The target is a copper chaperone of the PCu(A)C family, from the Bacteroidota/Chlorobiota group; the sequence may be only one domain of it. Such proteins help deliver copper to bacterial cytochrome oxidase. The binder is a nanobody, and both chains are numbered sequentially from their first residue.

Target sequence: MLRKLFDTIARRNLSLGGVAALLLAACGTPQNHQTEEANGGITITQMWGTPGLAGRVSAAYGTIANHGTEPDSLITITSTAAPSIEVHQMVEQEGMMRMRGMKWPVVIAPGDSLALAPGGTHLMLMDLPQSLKVGDSITLRLRFARAGERGVRLAIGDRYLH

Starting binder: QVQLQESGGGLVQAGGSLRLSCAASGSTFKNYEMDWDRQAPGKQRELVATIDIEGEAFYADSVKGRFTISRDNAKNTVYLQMNSLKPEDTAVYYCNATHDDGDFKQLKYWGQGTQVTVSS

Modelled complex:
């Protein structure tokens, strides 16, 4: 008899604990968008790119954040829209600012982000086989050492004020 | 900063030609990639032609074989020769300049535009 009572009480207490955990999870939702759903703590937000003519280049911008507790590395970026995609950064050379390709992989420390912005680090879509126009949308595939592969949509547009 | 002024627009019959000019002032012109864009009423702006600092030219499919972009660094001027014009080419044409450092957004400078009207 006492053994059956303890089992019943223990199950009730576990159930109450489970309910509290569920309530915490329910608070976390919907307002917002989801940011990009985390697969391994990487989020990719605010991605957009510039128009470019066939045989030329386009630039892409956004933010890649590592919300995890371990470093992650961006190993490659691919798309059917460009045969080569590089991460470029601004460097000073001979008194002038120049762009240079970063070596793969690109490491993102825990709690850090890779800001891809005009005047700074950005993506360069090289040797476009077709022109990219305002209103186009392409897919990038980003492969991370820990988080794996992420597909993101890149809207082509003009985000400056004239 | 670079200041840009387009000229050479006007009214022309289909099959005709126009030459647009874009005069630049304020900075070292030879260090800028130069573009021509156009915007027709009710449409989004379209990138039409690009000429890089080495003088290599690139074109939208809609104008290949009909339009020629060129530059004269001594005169700080970029040109758009437009041949075999079609009514679909009717638009305001803008030149713009981007510094060779590859920062397309922060360094892009625009002119005020010139109207091209192609009648049938």

A structure prediction model computes every structure and binding outcome here; none is measured.

The starting site is a patch of target loops. The binder's E33 (CDR1) forms a salt bridge with the target's R56. F58 (CDR2) packs on L53, G55 and R56, and K108 (CDR3) packs on Y160. From the framework, L47 covers G52 and L53, while Q44 rests on V134.

## Mutant 1: K105P + Q106G

Problem: K105 and Q106 sit in CDR3, and neither holds a steady contact with the target. What happens when they become proline and glycine?

Solution: The mutant is expected to be a much stronger binder, and it becomes the current lead. P105 and G106 only graze the target's P118, but the pose shifts and the binder's L107 now packs on G119. The direct contacts are too thin to explain the gain; a reshaped loop may contribute.

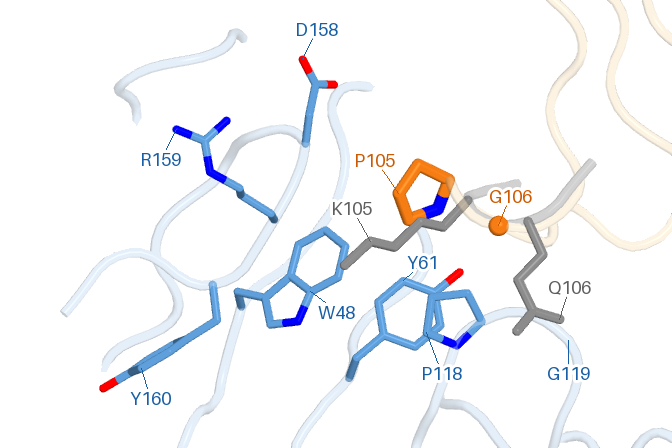
K105P + Q106G with the old side chains in gray, the new ones in orange and target residues, including P118, G119 and Y160, in blue. Each close-up shows one of several predicted models, with close polar atoms joined by dashes; the text follows the consensus of the predictions, so the two can differ.

## Mutant 2: G102Y + F104D

Problem: G102 and F104, also in CDR3, have no steady target contact. Does an aromatic ring at 102 with an acid at 104 change that?

Solution: This pair is predicted to improve binding, and the lead passes to it. Y102 packs on M90 and M97. D104 hydrogen-bonds to Y61 and to the backbone of G119, and packs on H122. The pose shifts again. Both replacements add contacts, so either or both may be responsible.

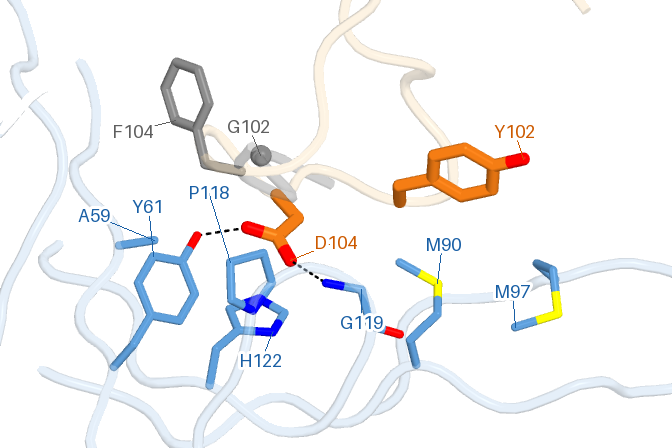
G102Y + F104D, with the old binder laid onto the new pose, near the target's Y61, M90, M97, G119 and H122.

## Mutant 3: T50R + D101N

Problem: T50 in CDR2 lightly touches the target's L53 and R56. D101 in CDR3 shares a backbone-to-backbone hydrogen bond with M99. Can arginine and asparagine do better?

Solution: The mutant is strongly disfavored by the calculation, so the current lead stays. N101 keeps the backbone bond, while R50 brings a positive charge close to R56. Repulsion between like charges is a likely reason, though the edits are not tested apart.

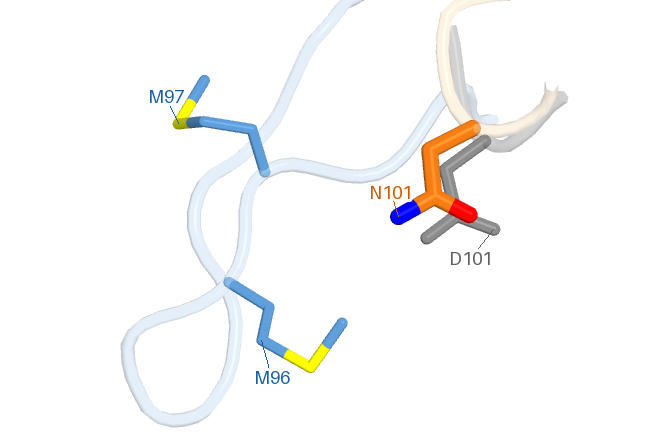
The D101N replacement beside the target's M96 and M97.

## Mutant 4: E56K

Problem: E56 in CDR2 has no steady target contact. Does reversing its charge matter?

Solution: Binding is expected to be about the same, and the lead is unchanged. K56 finds no steady contact either, which fits the flat result. The backbone bond between the binder's D101 and M99 disappears, at no evident cost.

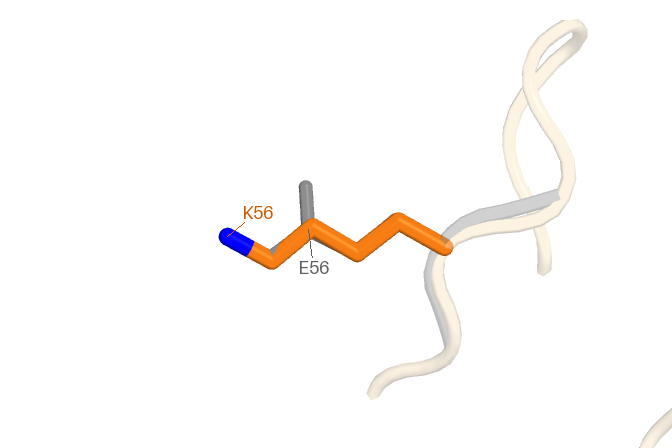
E56K, with the old binder laid onto the new pose and no target residue close enough to draw.

## Mutant 5: G106E

Problem: G106 now reaches the target through its backbone, with hydrogen bonds to Y61 and to the backbone of L161. What if it gains a long, acidic side chain?

Solution: The replacement is expected to hurt badly, and the lead holds. E106 packs on W48, T50, Y61, P118 and R159, yet both of glycine's backbone bonds are gone. Its added bulk probably costs more than the new contacts return.

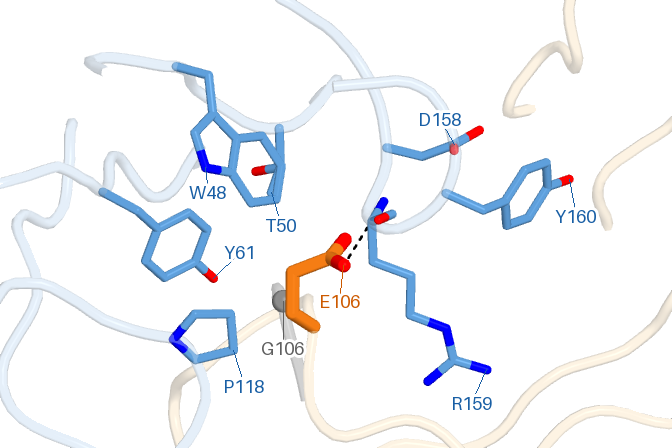
G106E among the target's W48, T50, Y61, P118 and R159.

## Mutant 6: F58M + Y102H

Problem: F58 packs on the target's L53, G55 and R56, and Y102 on M90 and M97. Can methionine and histidine take over?

Solution: It is predicted to be a far weaker binder and is not carried forward. M58 keeps all of F58's contacts, whereas H102 keeps M90 but loses M97. The smaller, more polar ring at 102 may be part of the problem, but the pair leaves this open.

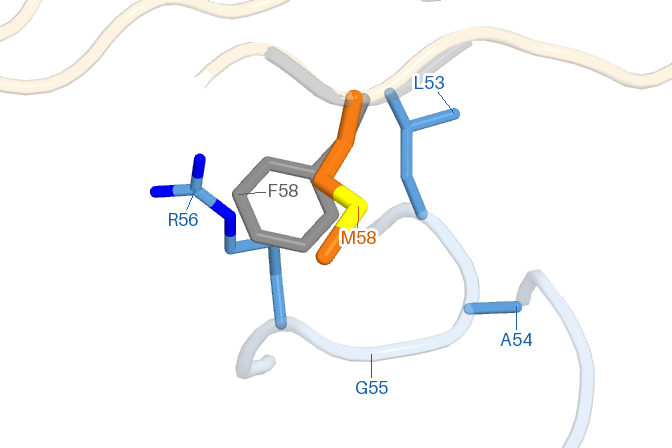
F58M next to the target's L53, G55 and R56.

## Mutant 7: K108R

Problem: K108 packs on the target's Y160 and shares a backbone-to-backbone hydrogen bond with L161. Does it matter which positive residue sits here?

Solution: Arginine is favored by the calculation, and this mutant becomes the current lead. R108 packs on R159 despite their like charges. Around it, the binder's D35 and D37 both form salt bridges with R159, and R45 packs on Y160. Those new charge pairs are a plausible source of the gain.

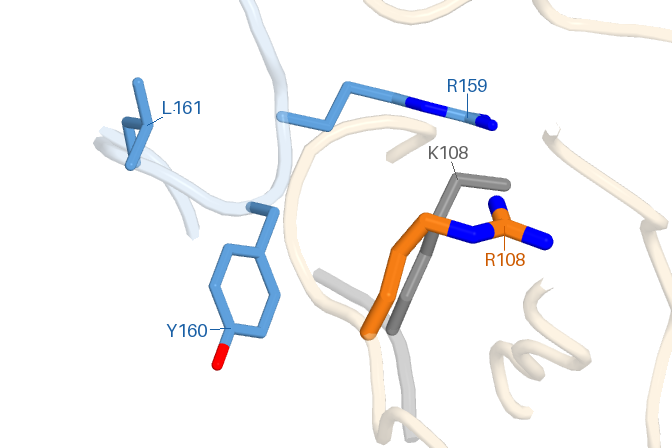
K108R beside the target's R159, Y160 and L161.

## Mutant 8: D35P + P105Y

Problem: D35 in CDR1 holds its salt bridge with R159, and P105 packs on T50, S58, A59 and M124. What do proline and tyrosine do in their places?

Solution: The mutant is predicted to impair binding severely, and the lead stays put. P35 merely brushes R159. Y105 packs on W48, T50, Y61, P118 and R159, and its backbone bonds to Y61, but D104 loses its own bond to Y61. Proline has no charge to pair with R159, a likely part of the loss.

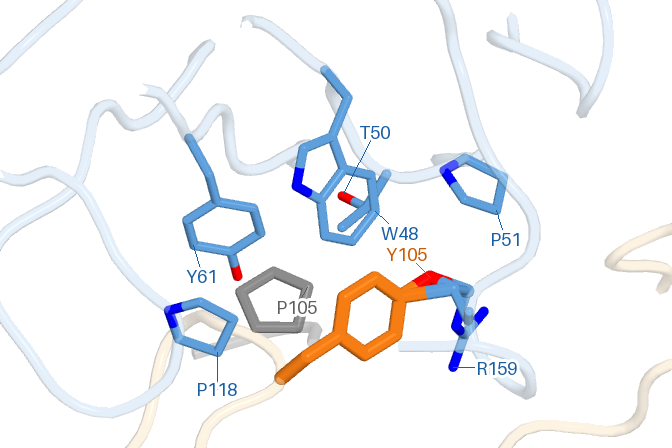
P105Y, with the old binder laid onto the new pose, near the target's W48, T50, Y61, P118 and R159.

## Mutant 9: F58A + D103L

Problem: F58 packs on L53 and R56. D103 in CDR3 hydrogen-bonds to H88, packs on M99 and makes a backbone bond to H122. How much is lost with alanine and leucine?

Solution: Next to nothing: the mutant is expected to bind about as well, and the lead is kept. A58 still packs on L53 and R56, while L103 only skims M124. The binder's T50 now packs on L53 and R56, which may compensate.

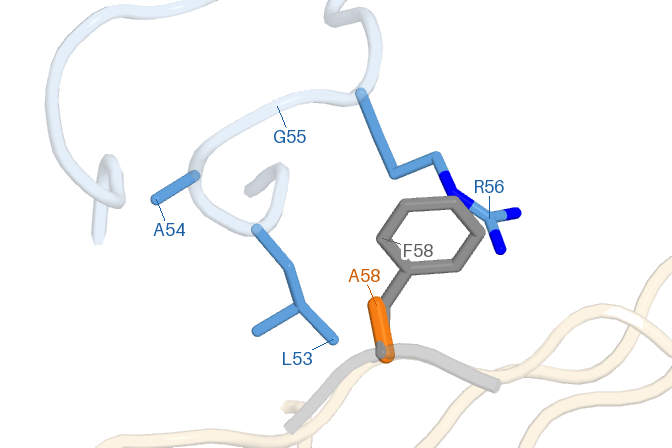
F58A facing the target's L53, G55 and R56.

## Mutant 10: Y102R + D104S

Problem: Y102 now just grazes M99, while D104 keeps its bonds to Y61 and the backbone of G119 and its packing on H122. Will arginine and serine serve?

Solution: Binding is expected to be far weaker, so the lead remains. R102 has no steady contact, and S104 packs only on M99. D103 also loses its bonds to H88 and H122. Serine is smaller and uncharged, and the loss of D104's contacts is a likely cause.

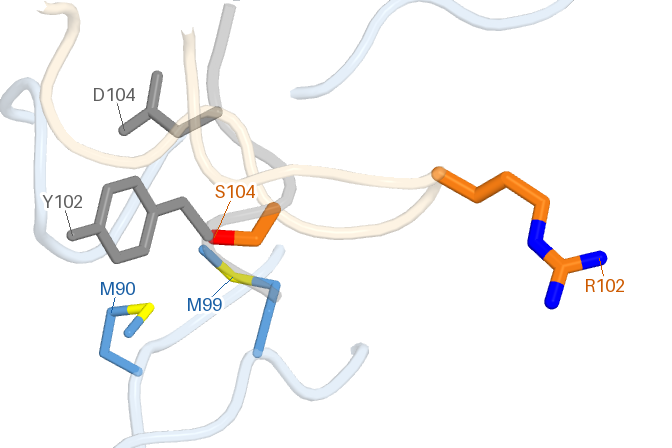
Y102R + D104S, with the old binder laid onto the new pose, near the target's M90 and M99.

## Mutant 11: D35Y + L107A

Problem: D35 pairs with R159, and L107 in CDR3 packs on G119. What follows from tyrosine and alanine?

Solution: The calculation disfavors this mutant by a wide margin, and the lead stands. Y35 touches R56 and R159 only lightly, as A107 does Y61 and G119. A lost charge and a trimmed hydrophobic side chain could each contribute.

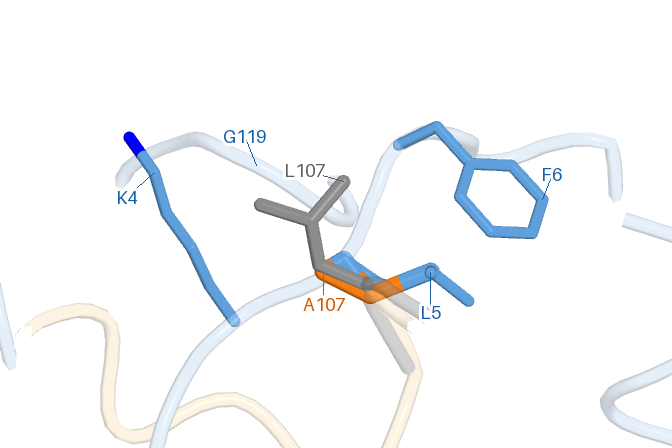
L107A near the target's L5, F6 and G119.

## Mutant 12: D35W + L107Q

Problem: The same two contacts are at stake, now with tryptophan and glutamine. Is this pair any different?

Solution: It is predicted to be a weaker binder, and the lead does not change. W35 packs on L53 instead of pairing with R159, and Q107 barely meets G119. D37 loses its salt bridge with R159 too, so weaker charge pairing is a reasonable suspect.

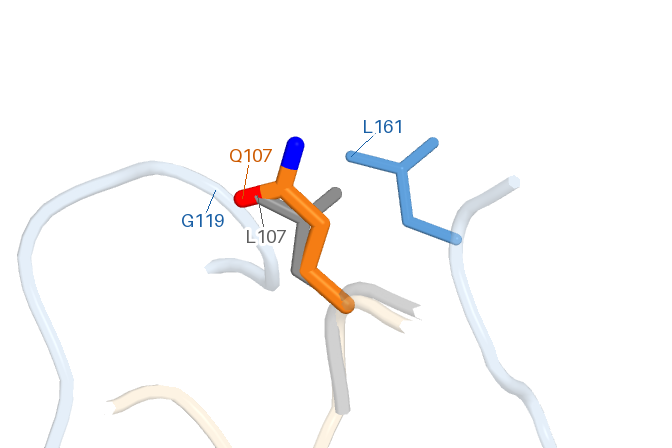
L107Q beside the target's G119 and L161.

## Mutant 13: D101Q + D104I

Problem: D101 now forms a salt bridge with R98, and D104 holds Y61, G119 and H122. Can a neutral polar residue and a hydrophobic one replace them?

Solution: This mutant is expected to hurt binding, and the lead is retained. Q101 makes light contact with M96 and R98. I104 packs on G119, but its side chain cannot hydrogen-bond, which probably matters here.

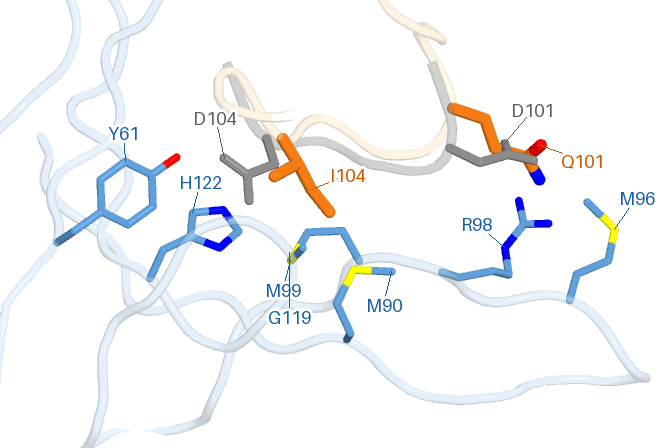
D101Q + D104I among the target's Y61, M96, R98, G119 and H122.

## Mutant 14: F58M + D101W

Problem: F58 packs on L53 and R56, and D101 pairs with R98. Does binding survive methionine and tryptophan?

Solution: It does, by prediction: no real change is expected, and the lead is kept. M58 retains both contacts. W101 gives up the salt bridge but packs on M96 and bonds to M99 backbone to backbone, which may make up the difference.

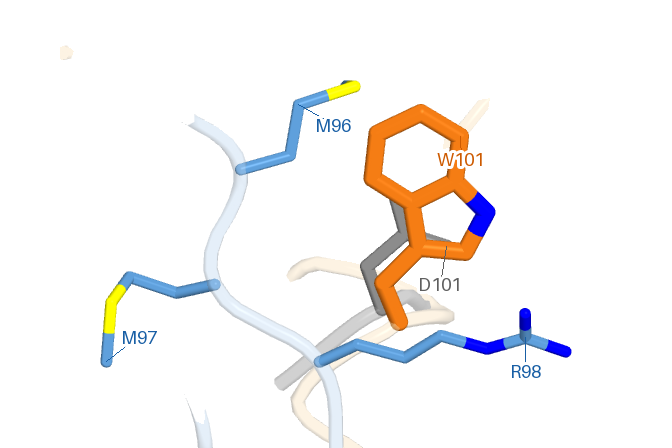
D101W near the target's M96, M97 and R98.

## Mutant 15: D103I + R108A

Problem: D103 contacts H88, M99 and H122, and R108 packs on R159. What if both become plain hydrophobic residues?

Solution: The pair is predicted to impair binding, and the lead is not replaced. I103 packs on M124, while A108 hardly reaches R159. Losing arginine's long side chain may matter, though the contributions are not separated.

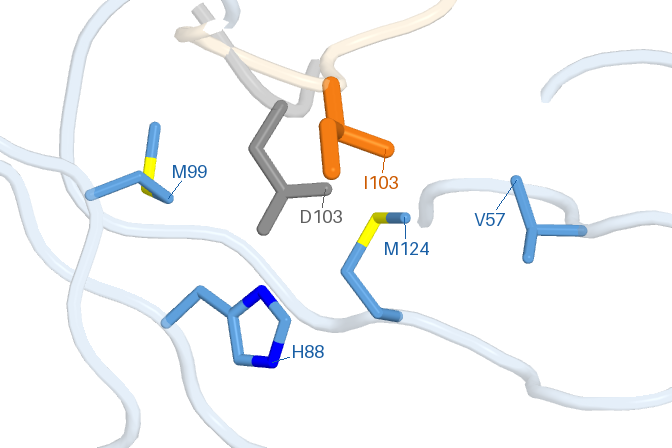
D103I near the target's V57, H88, M99 and M124.

## The final design

The best design overall is the K108R mutant, which also carries K105P, Q106G, G102Y and F104D. It is predicted to bind much more strongly than the start.

Final binder: QVQLQESGGGLVQAGGSLRLSCAASGSTFKNYEMDWDRQAPGKQRELVATIDIEGEAFYADSVKGRFTISRDNAKNTVYLQMNSLKPEDTAVYYCNATHDDYDDPGLRYWGQGTQVTVSS

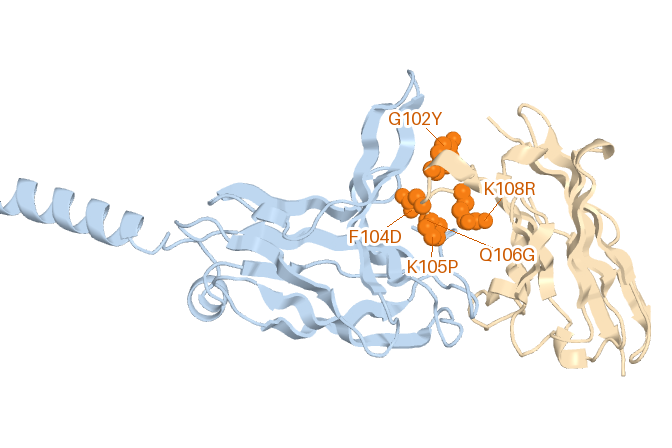
The whole final complex, with the target in pale blue, the binder in pale orange and the side chains that differ from the start as orange spheres.

## What this target wants

The predictions favor acids facing the target's arginines. In the final model, E33 pairs with R56, and D35 and D37 with R159. Every mutant that loses D35 is predicted to be weaker, though each also changes another residue. Arginine at 108 is favored over lysine in a direct comparison.

Position 104 appears to need an acid that can hydrogen-bond near Y61, G119 and H122: serine and isoleucine both accompany losses. Position 107 seems to prefer leucine against G119, but its replacements always come with a change at D35.

Position 106 should stay small, since glutamate alone is expected to be costly. Proline suits 105 in the lead, and tyrosine there belongs to a much weaker pair. An added positive charge at 50, near R56, is also best avoided, with the same doubt.

Other positions look forgiving. F58 can become alanine or methionine, D101 tryptophan and D103 leucine in mutants predicted to hold level, and E56 can reverse its charge. A contact in the model, then, is not proof that binding depends on it.